# Side-chain swaps in a minibinder against a coil-containing protein

The target was a coil-containing protein, possibly a single domain of it: MKKYPQEKFNSVNQYMNELEETIEILELEISRLKIWRNENFFHNGTAIGHMNMEYRTRLKKEVARLREELKDRDETRKLFDSTYEK

The starting design was a helical minibinder of 91 residues: HLLPEDEAVVARVVAGLREDALWDLGFGIPIDRVVETVRREREEAIDQVPAYVRETGSGSAADLDARAARVAAAVRRQIDDVLDELRRRYR

Folding the sequences together gives this model.
């Protein structure tokens, strides 16, 4: 039974694109914070430095979560393709 | 050997490098690339030791130089220990 209209397929693609864009933005910030750490190895123990490194850790965890969501959506898209595409 | 404050800051530097290396390895980055990155960052950290000691210390130039040598040696030793750990775990 072919129940998934083109509109739902396009919505998954759009959501995956939004996830990918968000991941890219977060990865740039993670890289920026690493550059700062590498310029400040001995000064990142200040309150602000500690906050920046905790924030970077939270961003890394969020990227991991978004990549898993992206994988789940990609599996859904592939199932849709195999069910409705000939 | 180290002043308590120096010991604490060295531990923080080393822990940060270790945490990033473990994250990269868990992400599938090859061990050789992670080791290369840690070695480069080891040297970058050591290069910052004289400024750290100058900004936080007092006393003669000889005293500050001796303290800087001890801190740099500790950084190198502890990061080399991390590299040995990583090689054992991720052959």
């Amino acid at each position: 039974m072919k129940k998934y209209p083109q509109e739902k397929f396009n919505s998954v693609n759009q959501y995956m694109n939004e996830l990918e864009e968000t991941i890219e933005i977060l990865e740039l910030e993670i890289s920026r914070l690493k550059i700062w750490r590498n310029e400040n190895f001995f000064h990142n123990g200040t309150a602000i430095g500690h906050m920046n490194m905790e924030y970077r850790t939270r961003l890394k965890k969020e990227v991991a979560r978004l990549r898993e969501e992206l994988k789940d959506r990609d599996e859904t898209r592939k199932l849709f393709d195999s069910t409705y595409e000939k | 050997h180290l002043l308590p404050e120096d010991e604490a800051v060295v531990a923080r530097v080393v822990a940060g490098l270790r945490e990033d290396a473990l994250w990269d390895l868990g992400f599938g980055i090859p061990i050789d690339r992670v080791v290369e990155t840690v070695r480069r960052e080891r040297e970058e950290a050591i290069d910052q030791v004289p400024a750290y000691v100058r900004e936080t210390g007092s006393g003669s130039a000889a005293d500050l130089d001796a303290r800087a040598a001890r801190v740099a040696a500790a950084v190198r030793r502890q990061i080399d220990d991390v590299l040995d750990e990583l090689r054992r775990r991720y052959r």

The target's site centred on a loop carrying F41, F42 and N44, flanked by helices bearing K34, R37, N38, R56 and K60. Binder helices 1 and 2 surrounded the loop's phenylalanines, while binder D20 and E41 formed salt bridges with the basic side chains nearby.

Nothing was measured in a lab: all structures were predicted, and each effect was judged from the computed interface. Every variant was built on and compared with the reference, the best design up to that point.

## E41→D, E44→Q and E55→S

Together, these helix 2 swaps improved the modelled interface. The shorter D41 kept the salt bridge to target K34 and the hydrogen bond to N38, but gave up the bridge to R37 and the packing on N38 and F41. Binder E44 had only grazed the target, whereas Q44 hydrogen-bonded to the backbone of target N38 and packed on N38 and F41. Position 55 stayed peripheral.

Elsewhere, binder F27 gained contact with target A64, and binder V71 with target F42. No swap could be credited alone, and this variant became the reference.

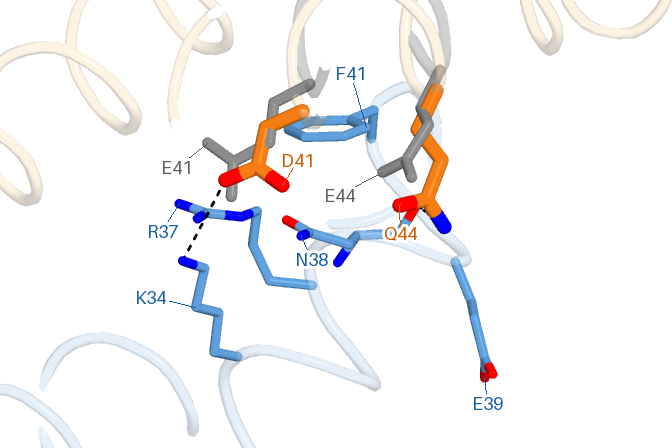
Binder E41→D and E44→Q near target K34, R37, N38 and F41, with old side chains gray, new ones orange and target residues blue. Here and below, any dashes link polar atoms that lie close in one sampled model; a bond that most other predictions lack is treated as absent in the text.

## V13→K

A large predicted loss followed this helix 1 swap. Valine had packed on target F41 and F42; with lysine, the binder could not be placed reliably. Burying a charge against aromatic rings was probably too costly.

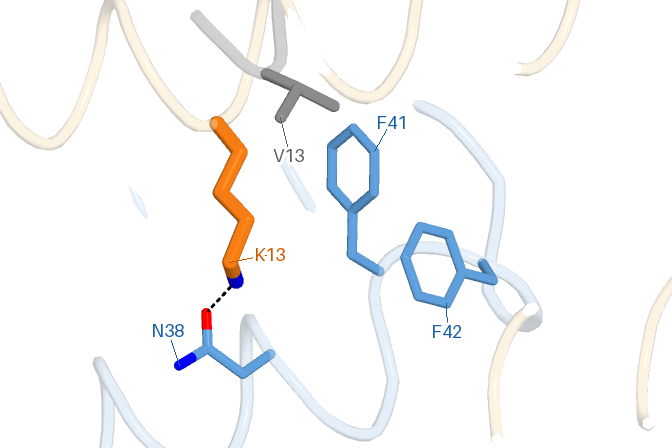
Binder V13→K with target N38, F41 and F42.

## V71→Y

Tyrosine at this helix 3 position was predicted to be damaging. Valine had touched target F42, but the larger ring found no stable contact, perhaps for lack of room. New packing of binder Y52 on target H43 and binder V75 on target F42 did not compensate.

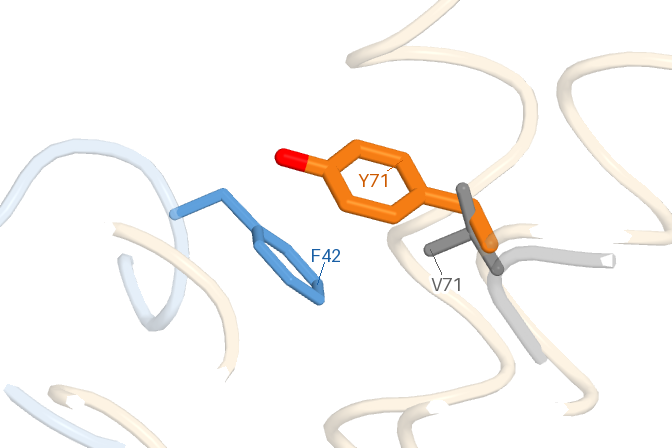
Binder V71→Y beside target F42.

## Y52→F

Predicted binding was weaker without this helix 2 hydroxyl. The ring still packed on target F42, but binder Q44 lost its packing on target F41, and binder V71 left F42. The hydroxyl had no identified bond to the target, so its role remained unclear.

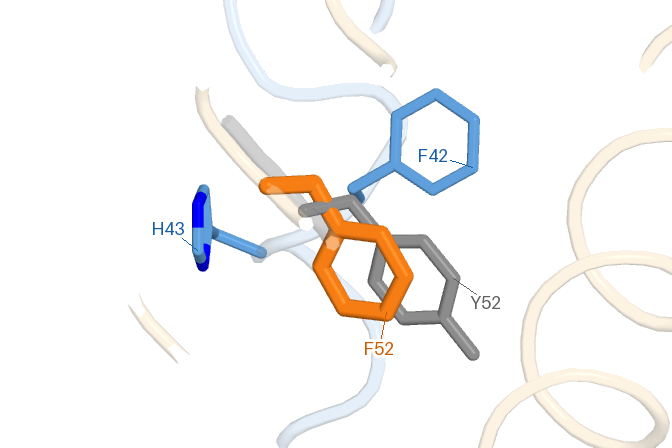
Binder Y52→F with target F42 and H43.

## Q48→R

The modelled interface deteriorated sharply. From helix 2, glutamine had hydrogen-bonded to the backbone of target N38 and F41 while packing on F41 and F42. Arginine packed on target E39 and F42 without those bonds, suggesting that the amide's length and geometry suited the backbone better. Binder R12 also lost target N44 and G45, and binder R40 came close to the like-charged target K34.

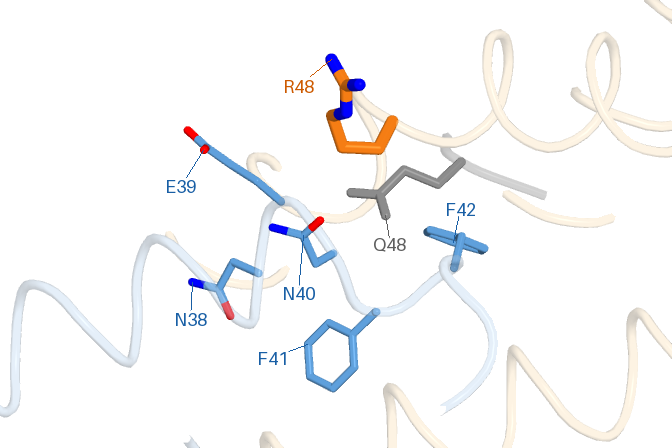
Binder Q48→R with target N38, E39, F41 and F42.

## V13→I

Isoleucine was predicted to be advantageous. Like valine, it packed on target F41 and F42. Its extra carbon plausibly filled the space more fully while preserving the nonpolar surface that lysine had disrupted. The swap joined the earlier three in the new reference.

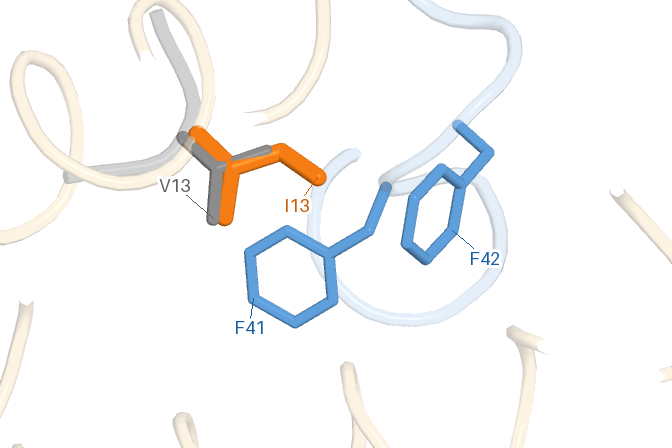
Binder V13→I against target F41 and F42.

## D41→A

This swap brought a predicted loss. Alanine packed on target F41 but could not replace the aspartate's salt bridge to K34 or hydrogen bond to N38. Binder Q44 also lost its bond to the target backbone, so the carboxylate appeared to support a small polar network.

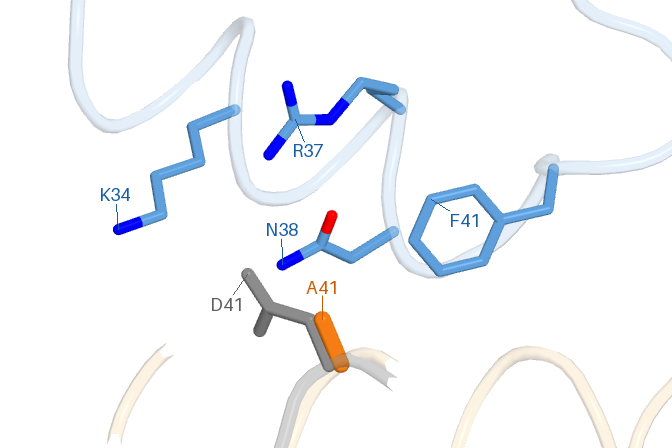
Binder D41→A with target K34, R37, N38 and F41.

## E19→W

Predicted binding was much weaker. On helix 1, glutamate had only brushed target T57, yet tryptophan left the model without a dependable binding arrangement. So faint an original contact did not explain the result.

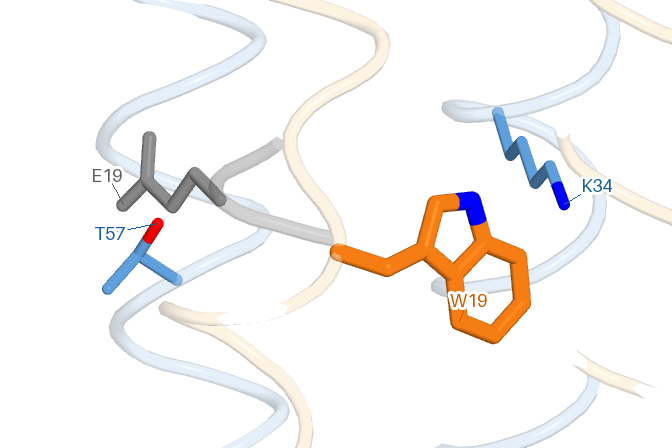
Binder E19→W near target K34 and T57, with the variant laid onto the earlier design's pose.

## W23→D

Aspartate was predicted to be severely damaging. The helix 1 tryptophan had packed on target K60 and K61, whose long side chains offer nonpolar surface. D23 instead hydrogen-bonded to target T57 and formed a salt bridge with K60. Binder D20 and D24 gained salt bridges too, but binder R12 lost target N44 and G45. The added charge pairs seemed a poor substitute for broad aromatic packing.

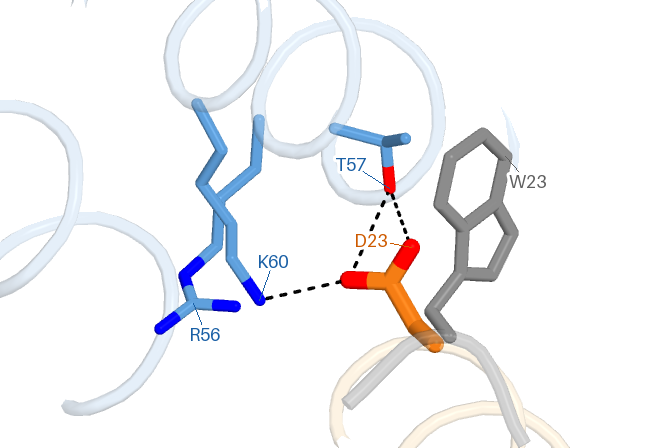
Binder W23→D with target R56, T57 and K60, the old binder laid onto the new pose.

## W23→E, A45→Y and Y52→L

The combination gave a large predicted loss. E23 traded the lysine packing for a hydrogen bond to target T57. On helix 2, Y45 kept alanine's contact with target F41 and added hydrogen bonds to R37 and N38, while L52 still touched target F42. Binder R12 again lost target N44 and G45. The pattern resembled W23→D, although responsibility could not be assigned to one swap.

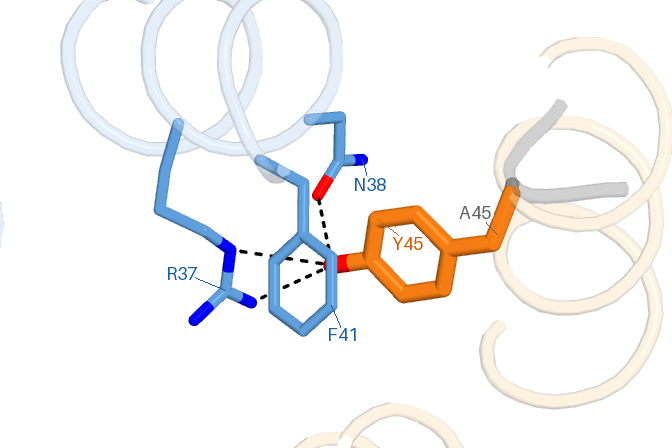
Binder A45→Y with target R37, N38 and F41.

## R12→V, G16→Y and E19→Q

With these helix 1 swaps, the modelled interface deteriorated greatly. Arginine had hydrogen-bonded to target N44 and the backbone of F41; valine merely skimmed F41. Y16 packed on target F41 and M53, where glycine had offered little contact, and Q19 also reached M53. Meanwhile, binder L17 lost target F41, V71 lost F42, and D20 lost its bridge to K60. The binder may have shifted, with no single cause established.

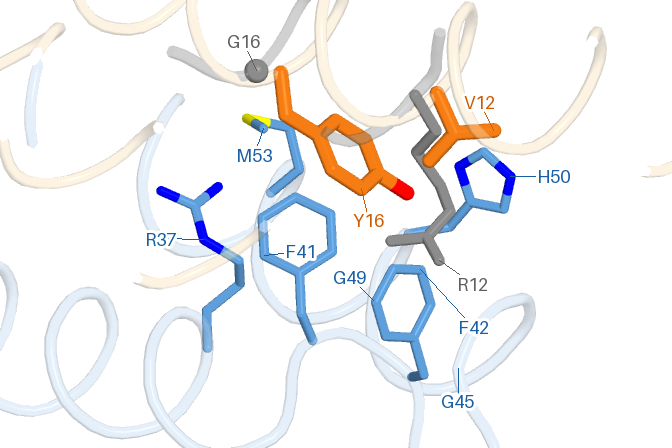
Binder R12→V and G16→Y with target R37, F41, G45 and M53.

## Y52→L

On its own, leucine made predicted binding far weaker. Tyrosine had packed on target F42, but this variant could not be positioned with confidence. Given the smaller loss with phenylalanine, both the ring and its hydroxyl appeared to matter.

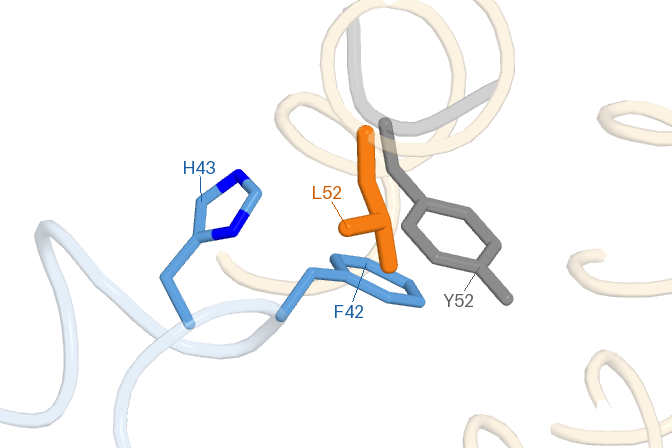
Binder Y52→L near target F42 and H43, with the variant laid onto the earlier design's pose.

## V9→N, R12→F and D41→Y

These swaps were predicted to be highly damaging together. On helix 1, N9 retained little of valine's packing on target F42. F12 spread across target N44, G45, H50 and M53 but lacked arginine's hydrogen bonds. Y41 packed on target N38 without the aspartate's polar bonds. Added aromatic surface apparently could not offset these combined losses.

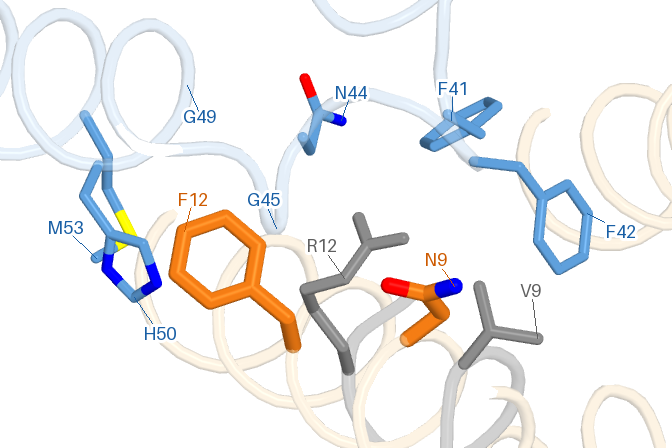
Binder R12→F and V9→N with target F42, N44, G45, H50 and M53.

## V9→Y, L17→F and T37→E

The result was a steep predicted loss. Binder V9 and L17 had packed on target F42 and F41 respectively, while T37 on helix 2 had scarcely reached target K34. No trustworthy arrangement emerged for the variant. Larger rings may have crowded the target's phenylalanines, but the swaps were not tested separately.

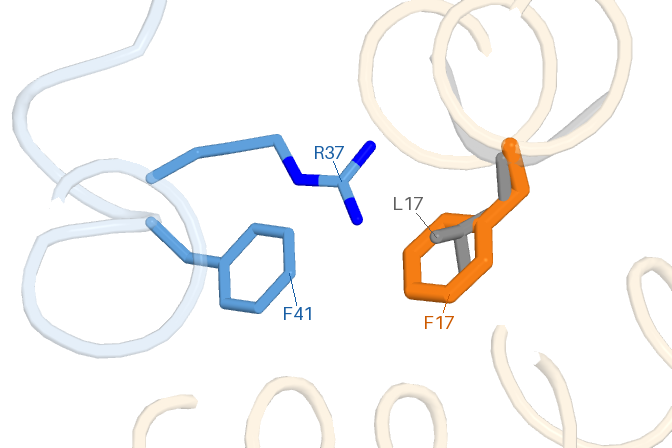
Binder L17→F with target R37 and F41.

## I13→V, Q44→E and Q48→R

Predicted binding weakened drastically, and the binder's placement became uncertain. The swaps shrank the side chain against target F41 and F42 and removed both amides that had bonded to the target backbone. Q48→R had already been very costly alone and might have accounted for much of the effect.

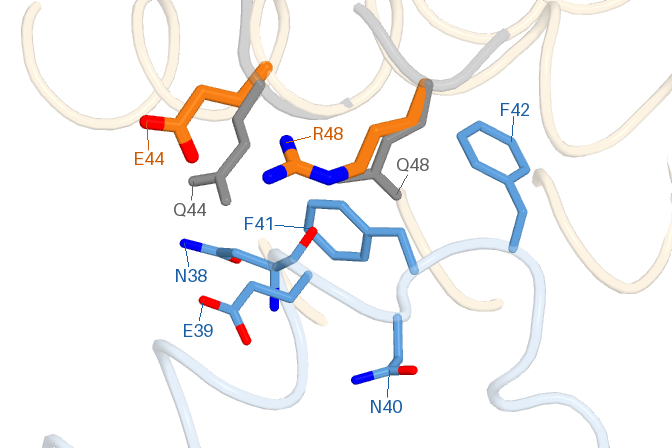
Binder Q48→R and Q44→E with target N38, E39, F41 and F42.

## R12→N

The modelled interface deteriorated. Asparagine made only glancing contact with target N44, G45 and H50, losing arginine's hydrogen bonds and packing. It was probably too short to span the gap.

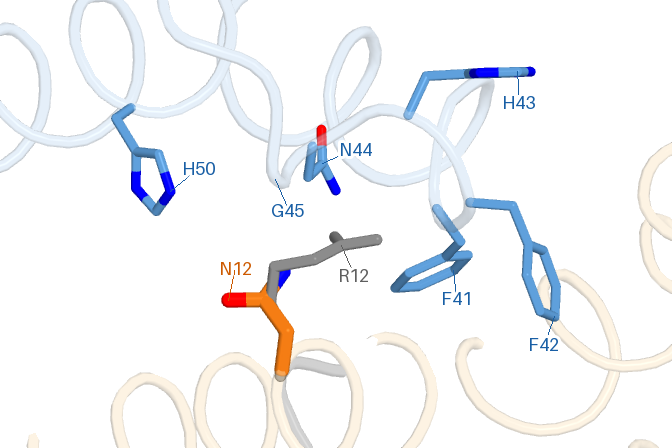
Binder R12→N with target F41, N44, G45 and H50.

## R12→H

Histidine also produced a predicted loss. It kept a hydrogen bond to target N44, but lost the bond to the backbone of F41 and the packing on N44 and G45. Arginine's advantage seemed to lie in combining reach with several hydrogen-bond donors.

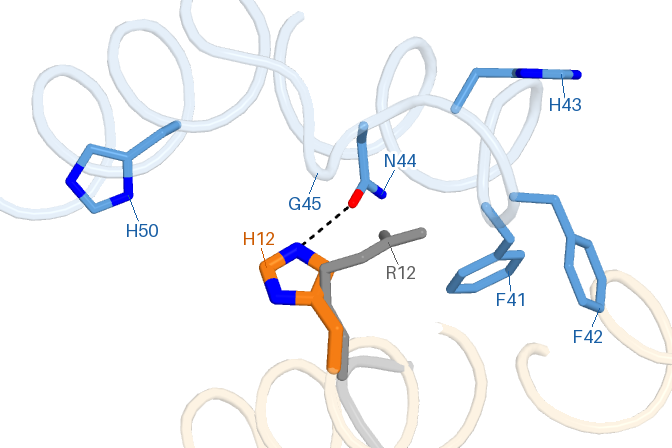
Binder R12→H with target F41, N44, G45 and H50.

## The final design

The best design carried V13→I, E41→D, E44→Q and E55→S. Its interface was modelled with confidence, and its predicted binding was far stronger than that of the starting design.

Its sequence was: HLLPEDEAVVARIVAGLREDALWDLGFGIPIDRVVETVRRDREQAIDQVPAYVRSTGSGSAADLDARAARVAAAVRRQIDDVLDELRRRYR

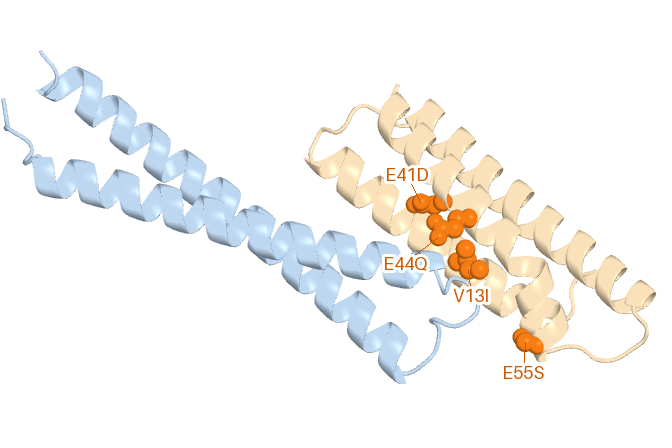
The whole final complex, with the target pale blue, the binder pale orange and side chains that differ from the start as orange spheres.

## What this target wants from a binder

The predictions favored a close-fitting, largely nonpolar pocket for target F41 and F42, formed by binder V9, I13, L17, A45, V49, Y52 and V71. Isoleucine was preferred at 13, tyrosine at 52 and the compact valine at 71.

Around that pocket, they favored binder R12 and Q48 for hydrogen bonds to the target loop and adjoining backbone, with Q44 contributing, though its benefit was never isolated. Acidic D41 paired with target K34, and D20, itself never swapped, with target R37, R56 and K60. Binder W23 supplied aromatic packing on target K60 and K61.

The predictions disfavored lysine in the pocket, bulky rings at binder 19 or 71, shorter side chains at 12, arginine at 48, alanine at 41 and an acid at 23. New contacts elsewhere generally failed to make up for disturbing the grip on the target's phenylalanine loop.